A binder for this site has to cover greasy side chains on neighbouring helices while also accommodating the charged groups around them. Leucines and tryptophans favor burial, whereas glutamates and lysines need water or a polar partner. The target is a bacterial transcriptional regulator of the HxlR family, possibly a single domain of it.

Target sequence: MKSKIDWEEAYAACEALTENEDSLTRDIVTGISEKWTLWTLAELAAEEAPLRFSRIMERVEGVSQKSLTKVLRQLERDGLITRKVFAEVPPRVEYATTDLALEMLELVHPLWKWAAANVAKFQAAQTSYDLRQKKN

The starting design, a 64-residue minibinder: SEEEDEEIEEILEEALRFLRKELEILSRLAASGGSSKVRRMYFRVFAMFFRIQNRLEKVKERRR

Computed backbone of the complex, before any changes:
Amino acid sequence: MKSKIDWEEAYAACEALTENEDSLTRDIVTGISEKWTLWTLAELAAEEAPLRFSRIMERVEGVSQKSLTKVLRQLERDGLITRKVFAEVPPRVEYATTDLALEMLELVHPLWKWAAANVAKFQAAQTSYDLRQKKN
Amino acid sequence: SEEEDEEIEEILEEALRFLRKELEILSRLAASGGSSKVRRMYFRVFAMFFRIQNRLEKVKERRR
Repeated sequence: MKSKIDWEEAYAACEALTENEDSLTRDIVTGISEKWTLWTLAELAAEEAPLRFSRIMERVEGVSQKSLTKVLRQLERDGLITRKVFAEVPPRVEYATTDLALEMLELVHPLWKWAAANVAKFQAAQTSYDLRQKKN
Repeated sequence: SEEEDEEIEEILEEALRFLRKELEILSRLAASGGSSKVRRMYFRVFAMFFRIQNRLEKVKERRR
């Protein structure tokens, strides 16, 4: 039975990337680990209709306006959300996920499940490390 | 009070266990060609998990 990861295929895919493409790939993957980013995407994906900024802030409890603005700007730049401005007075702005973001969110679940299943191991390792640092 | 916080923490942890089970079921249904309704429900449960986890973290900080 083959490994879950085809290392030869994975290596070949990485070798095909230019330096700029490789850097972007790493930035996308690391970006989803930021505290507000994944939660914001999940809240947008959960709703049938696009959401306004204030509605998103209500859903992502505790996020500051500054942090949410930064998150939404980066997500739009990465093609994970769309931002639509309606010409009203005052202007109405709405946000929604793209199909790419939905695909990303579905890929997060297996990793998250693995981490949750191993919480006791992580806790034991942290406790052991902390005790060694205190020299007790 | 500390008694209320302990009860709240237990309720939130139980909620997280339930939501994990729902996510697993919905993930499998979505992967087997589930409808857009199944996918939307998956994301709703995923979003709820973040909300409950955030509230649990706040309660635990109070109980330190």

All structures and effects described here are model predictions, and none has been tested in the laboratory.

The binder meets the target with two helices. Helix 1 carries Leu23 and Glu24, while helix 2 supplies most of the interface, from Arg39 to Arg55. Each trial mutates the current lead, initially the starting design. Mutations always refer to the binder.

Q: What happens in trial 1, with arginine 39 to methionine, arginine 44 to glutamate and asparagine 54 to threonine?

A: The variant is expected to be a much weaker binder. In the lead, Arg39 forms a salt bridge with target Glu106, which methionine cannot do. Arg44 and Asn54 hydrogen-bond to the target backbone at Ala46 and Glu61, respectively. The variant cannot be placed reliably, so its own contacts are unknown.

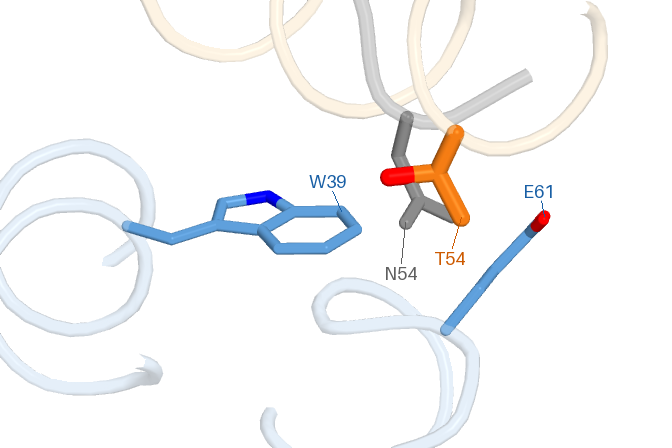
Asparagine 54 to threonine near target Trp39 and Glu61, with the old side chain gray, the new one orange and target residues blue. These views use one predicted model apiece and draw its polar contacts as dashes; the text goes by what most predictions agree on, which may be fewer bonds.

Q: Trial 2 combines arginine 39 to tyrosine, arginine 44 to methionine and arginine 55 to asparagine. How does it fare?

A: A far weaker binder is expected, again with no dependable structure. Helix 2 gives up positive charges that face an acidic surface, including Arg55, the partner of target Glu61. Lost attraction is a plausible cause.

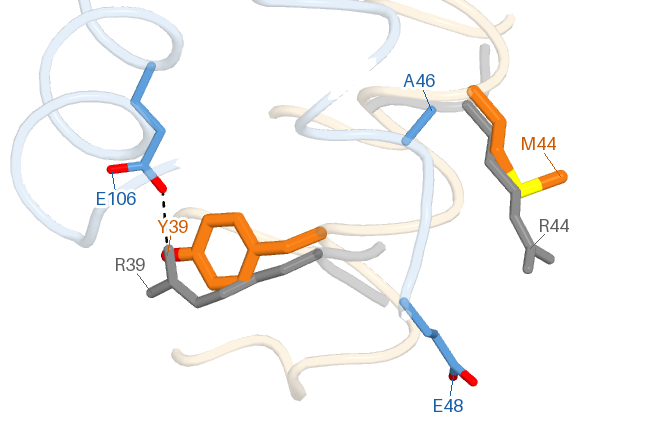
Arginine 44 to methionine and arginine 39 to tyrosine, with target Ala46, Glu48 and Glu106.

Q: What does trial 3 give, with glutamate 24 to lysine, arginine 39 to tyrosine and arginine 55 to histidine?

A: It is expected to bind much more weakly. Glu24 pairs with target Lys113, so lysine could turn attraction into repulsion, although the new arrangement is unresolved. The partners of target Glu106 and Glu61 also go.

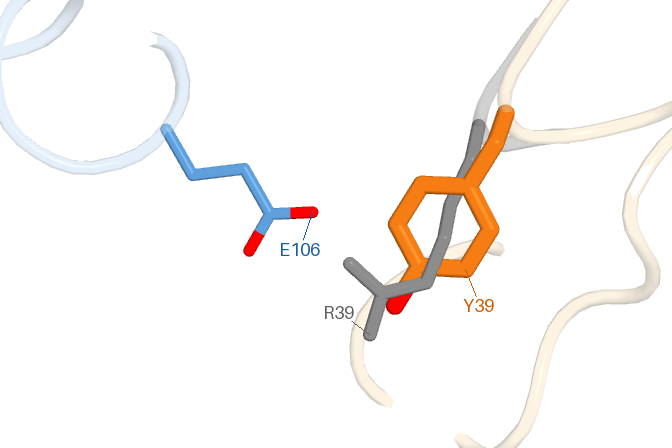
Arginine 39 to tyrosine beside target Glu106.

Q: And trial 4, with glutamate 24 to arginine, arginine 39 to glutamine and arginine 44 to proline?

A: This too is expected to be a far weaker binder, and no clear pose emerges. Besides the altered charges, proline lacks the backbone NH that a helix needs and may distort helix 2 where it meets target Ala46.

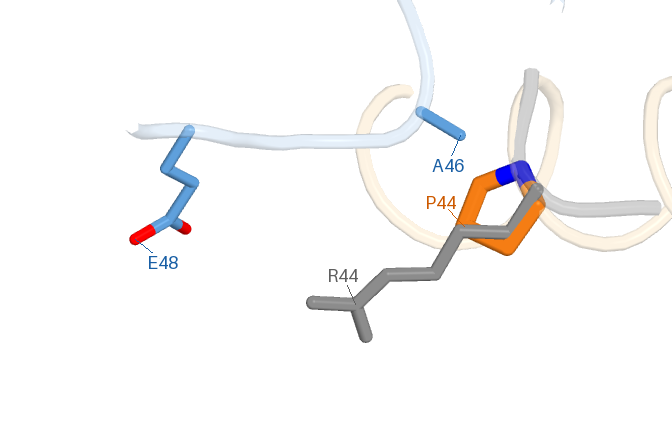
Arginine 44 to proline near target Ala46 and Glu48.

Q: Trial 5 tries glutamate 24 to tryptophan, phenylalanine 43 to leucine and phenylalanine 46 to threonine. What follows?

A: Expected binding is much weaker. The lead's Phe43 lies against target Ala45, Leu102, Leu105 and Glu106, and Phe46 touches Leu105 and Val108. Smaller residues may leave this patch underfilled, but there is no reliable structure to check, and the acid at position 24 is lost too.

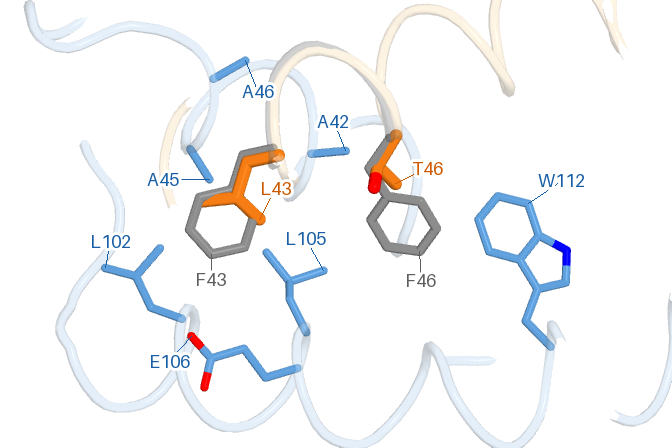
Phenylalanine 43 to leucine and phenylalanine 46 to threonine, with target residues including Leu102 and Leu105.

Q: What of trial 6, with glutamate 24 to arginine, phenylalanine 46 to methionine, phenylalanine 49 to leucine and phenylalanine 50 to lysine?

A: The result is expected to be a much weaker binder, its placement uncertain. Phe49 normally rests on target Trp112, and Phe50 on Leu38, Trp39 and Ala42. Burying lysine there would probably be costly, but the blame cannot be divided among these mutations.

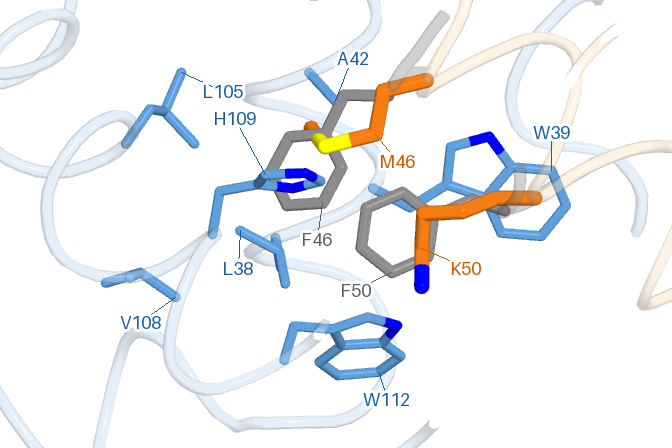
Phenylalanine 50 to lysine and phenylalanine 46 to methionine, with target residues including Leu38, Trp39 and Leu105.

Q: Trial 7 brings leucine 23 to methionine, glutamate 24 to serine, phenylalanine 50 to methionine and arginine 55 to leucine. Where does it land?

A: It is expected to be a weaker binder, and its pose is unsettled. Methionine keeps things greasy where Leu23 meets target His109 and Trp112, and likewise at position 50, but changes the shape. Serine and leucine cannot renew the salt bridges to target Lys113 and Glu61.

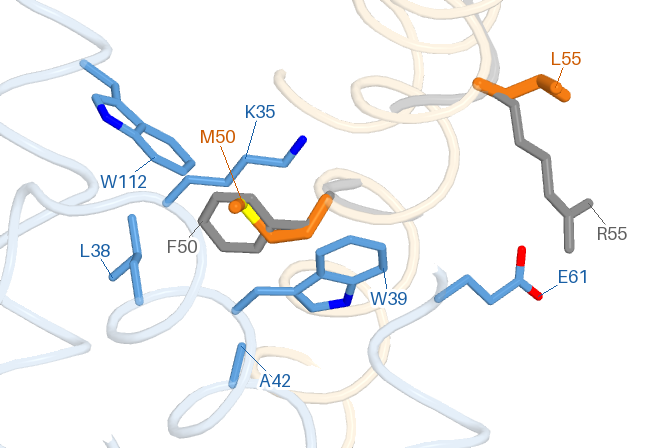
Phenylalanine 50 to methionine and arginine 55 to leucine, with target residues including Trp39 and Glu61.

Q: How about trial 8, with serine 27 to aspartate, arginine 40 to proline, phenylalanine 50 to valine and arginine 55 to methionine?

A: A much weaker binder is expected, with no trustworthy placement. Ser27 only grazes target His109, whereas Arg40 pairs with target Glu48. Proline removes that charge and may bend the helix, while valine offers far less surface than Phe50.

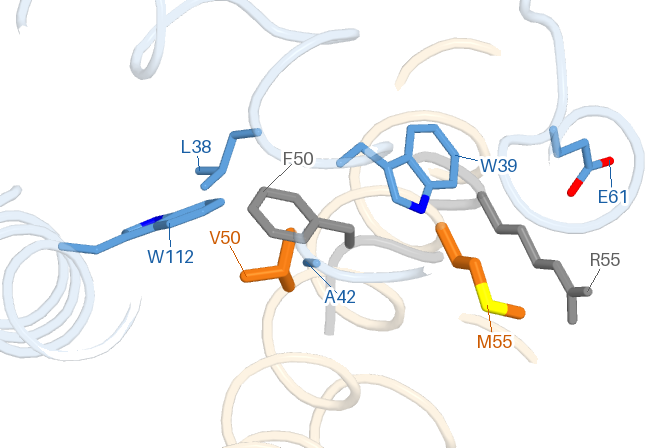
Phenylalanine 50 to valine and arginine 55 to methionine, with target residues including Leu38, Trp39 and Glu61.

Q: Trial 9 makes leucine 23 to lysine, arginine 40 to leucine and phenylalanine 50 to tyrosine. What is the effect?

A: The design is expected to bind more weakly, and its contacts cannot be established. Tyrosine keeps the ring but adds a hydroxyl that may not suit nonpolar surroundings. Charging position 23 or losing the bridge to target Glu48 could matter just as much.

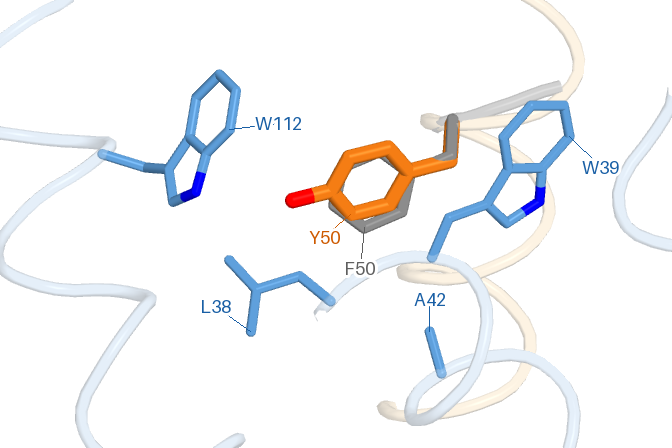
Phenylalanine 50 to tyrosine among target Leu38, Trp39, Ala42 and Trp112.

Q: What comes of trial 10, with arginine 39 to lysine, asparagine 54 to methionine and arginine 55 to tryptophan?

A: Weaker binding is expected, without a firm pose. Lysine preserves the charge facing target Glu106. However, methionine lacks the amide of Asn54, which lies on target Trp39 and bonds to the Glu61 backbone, and tryptophan cannot balance that glutamate's charge.

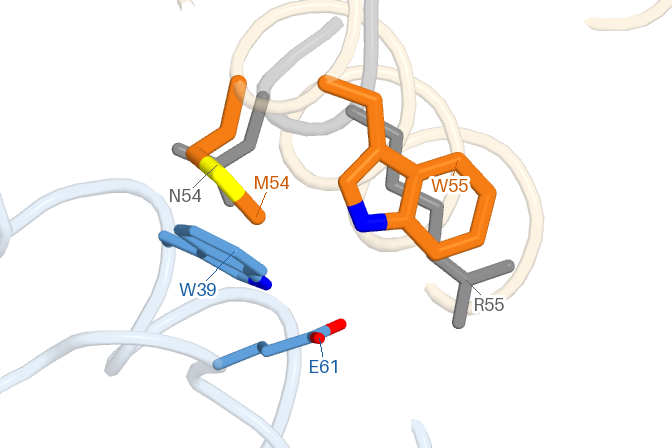
Asparagine 54 to methionine and arginine 55 to tryptophan, near target Trp39 and Glu61.

Q: Trial 11 uses arginine 39 to glutamate, tyrosine 42 to arginine and phenylalanine 50 to glutamine. How does it compare?

A: It is expected to be a far weaker binder and cannot be positioned with confidence. In the lead's arrangement, Glu39 would face target Glu106, like charge against like. The Tyr42 ring on target His109 and the Phe50 ring are also gone.

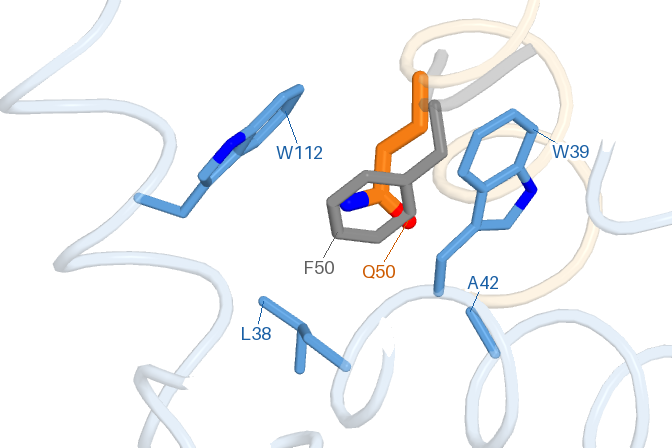
Phenylalanine 50 to glutamine among target Leu38, Trp39, Ala42 and Trp112.

Q: What happens in trial 12, with glutamate 24 to aspartate, phenylalanine 46 to methionine and arginine 51 to lysine?

A: This variant is expected to be a much stronger binder and becomes the current lead, keeping all three mutations. Asp24 retains the bridge to target Lys113 and adds hydrogen bonding to His109. Flexible Met46 still touches target Leu105 and Val108 and now reaches Ala42.

Arg51 paired with target Glu43 but sat close to the like-charged Arg59. Lys51 stays on target Trp39, pairs with both Glu43 and Glu61, and bonds to the backbone of Arg59. Elsewhere, binder Arg39 settles against target Leu102, while Tyr42 touches Glu106 and bonds to the Leu105 backbone. Keeping the chemistry while adjusting the shape seems to help, though no mutation is isolated. Met46 also appeared in trial 6, so it guarantees nothing alone.

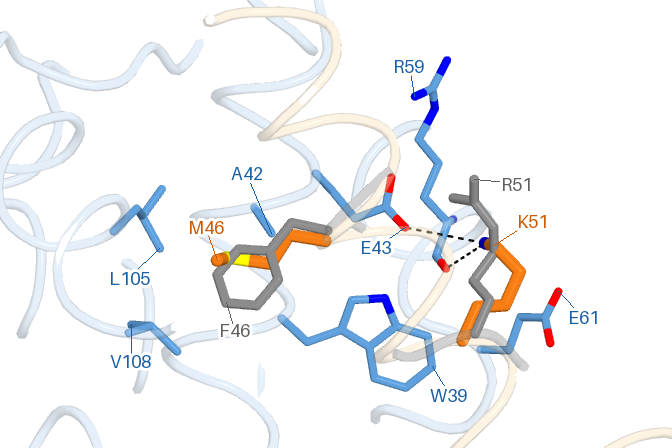
Arginine 51 to lysine and phenylalanine 46 to methionine, with target residues including Ala42, Glu43, Arg59 and Glu61.

Q: Trial 13 adds phenylalanine 18 to tyrosine, arginine 20 to glutamate and alanine 31 to lysine. What results?

A: A stronger binder is expected, and it takes over as the current lead. All three mutations lie in helix 1. Arg20 only brushed target His109, whereas Glu20 hydrogen-bonds to Trp112, which may contribute. Positions 18 and 31 make no lasting contact before or after, and Lys51 loses its bond to the target's Arg59 backbone.

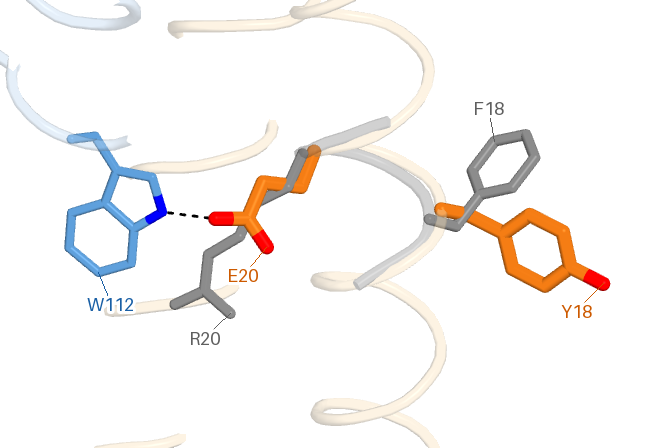
Arginine 20 to glutamate and phenylalanine 18 to tyrosine, with target Trp112.

Q: What about trial 14, with serine 27 to glutamate, phenylalanine 43 to methionine, arginine 44 to leucine and arginine 55 to serine?

A: It is expected to be a much weaker binder than the current lead, with no credible pose. Methionine may cover target Leu102 and Leu105 less well than Phe43. The polar links from Arg44 to target Ala46 and from Arg55 to Glu61 are also given up.

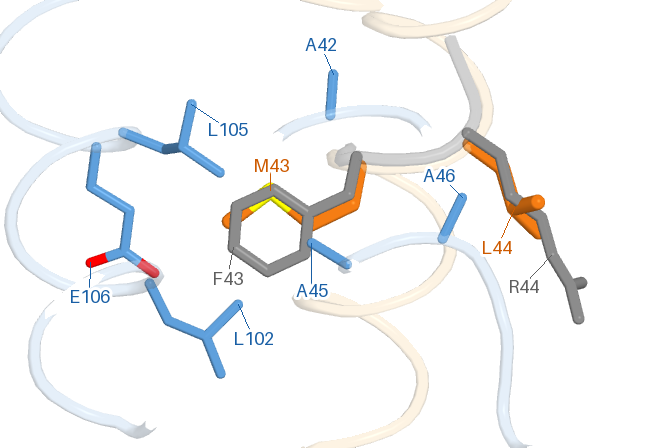
Phenylalanine 43 to methionine and arginine 44 to leucine, with target residues including Ala46, Leu102 and Leu105.

Q: Trial 15 applies arginine 40 to tyrosine, phenylalanine 50 to methionine, lysine 51 to isoleucine and arginine 55 to histidine. How does it do?

A: Far weaker binding is expected, and the placement is doubtful. In the current lead, Arg40 bonds to the target backbone at Ala45 and Glu47, which tyrosine is unlikely to reproduce. The Phe50 ring and the positive charges near target Glu43 and Glu61 go as well.

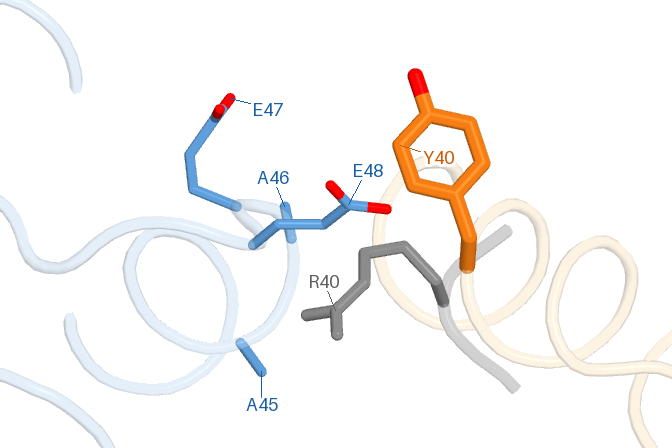
Arginine 40 to tyrosine, laid onto the earlier design's pose, near target Ala45, Ala46, Glu47 and Glu48.

Q: What does trial 16 give, with glutamate 20 to methionine, arginine 28 to glutamate, glycine 33 to serine and lysine 60 to arginine?

A: The variant is expected to be a stronger binder and becomes the current lead. Met20 trades the hydrogen bond to target Trp112 for packing against it, so that bond appears dispensable. Phe50 now reaches Trp112 too, and Asp24 leans on target His109, while Tyr42 loses its backbone bond to Leu105. The other mutations make no steady contact, so the interface does not explain any part they play.

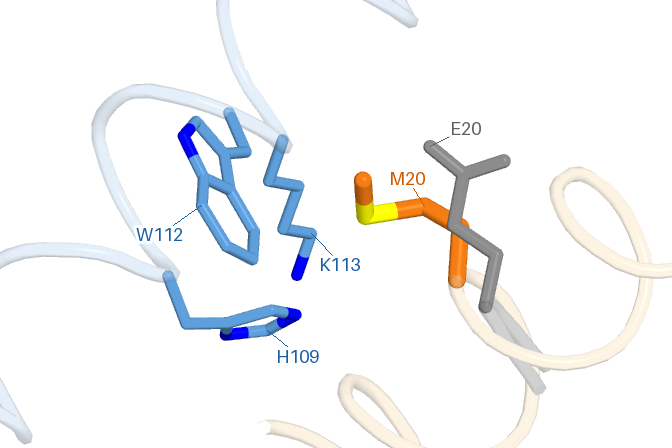
Glutamate 20 to methionine near target His109, Trp112 and Lys113.

Q: And trial 17, with tyrosine 42 to arginine, phenylalanine 43 to asparagine and lysine 51 to arginine?

A: A much weaker binder is expected. Arg42 gains a salt bridge to target Glu106 but gives up the tyrosine's packing on Glu106 and His109. Asn43 touches only target Ala45, abandoning Leu102, Leu105 and Glu106. Arg51 pairs with target Glu43 and Glu61, where Lys51 by now only packs on Trp39 and Glu61. Binder Ser27 gains a hydrogen bond to target His109, but Asp24, Arg39 and Met46 each lose packing. The new polar contacts apparently cannot repay the lost burial.

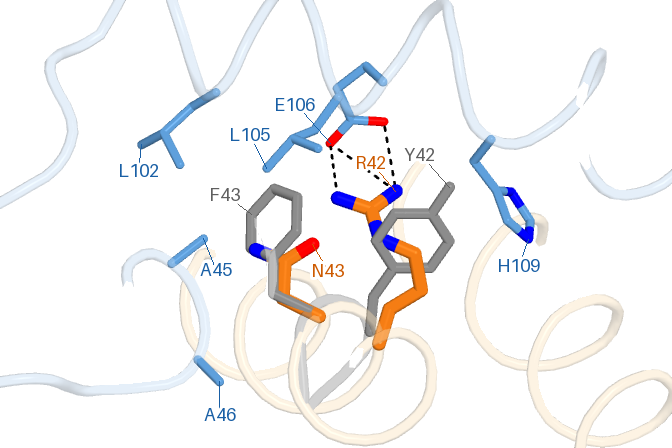
Phenylalanine 43 to asparagine and tyrosine 42 to arginine, with target residues including Leu102, Leu105, Glu106 and His109.

The best design comes from trial 16 and builds on trials 12 and 13. It is expected to be a much stronger binder than the start, and its interface is predicted with confidence.

Final sequence: SEEEDEEIEEILEEALRYLMKELDILSELAKSSGSSKVRRMYFRVMAMFFKIQNRLEKVRERRR

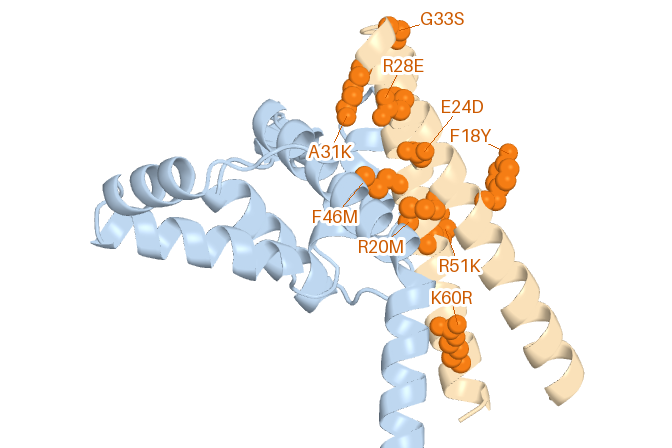
The final complex, with the target pale blue, the binder pale orange and side chains that differ from the start as orange spheres.

The predictions favor a nonpolar centre, although the grouped mutations leave individual contributions uncertain. Binder Phe43 covers target Leu102 and Leu105, Phe50 covers Leu38 and Trp39, and Met46 and small Ala47 sit against Ala42. Met20, Leu23 and Phe49 gather around target Trp112, with Tyr42 on His109.

Around that centre, the predictions favor an aspartate at binder position 24 facing target Lys113, and arginines at 39 and 55 facing Glu106 and Glu61. Arg40, Arg44 and Asn54 hold the target backbone, and lysine suits position 51 beside Trp39. They argue against proline in helix 2, reversing these charges, and replacing Phe43 or Phe50 with smaller or more polar side chains.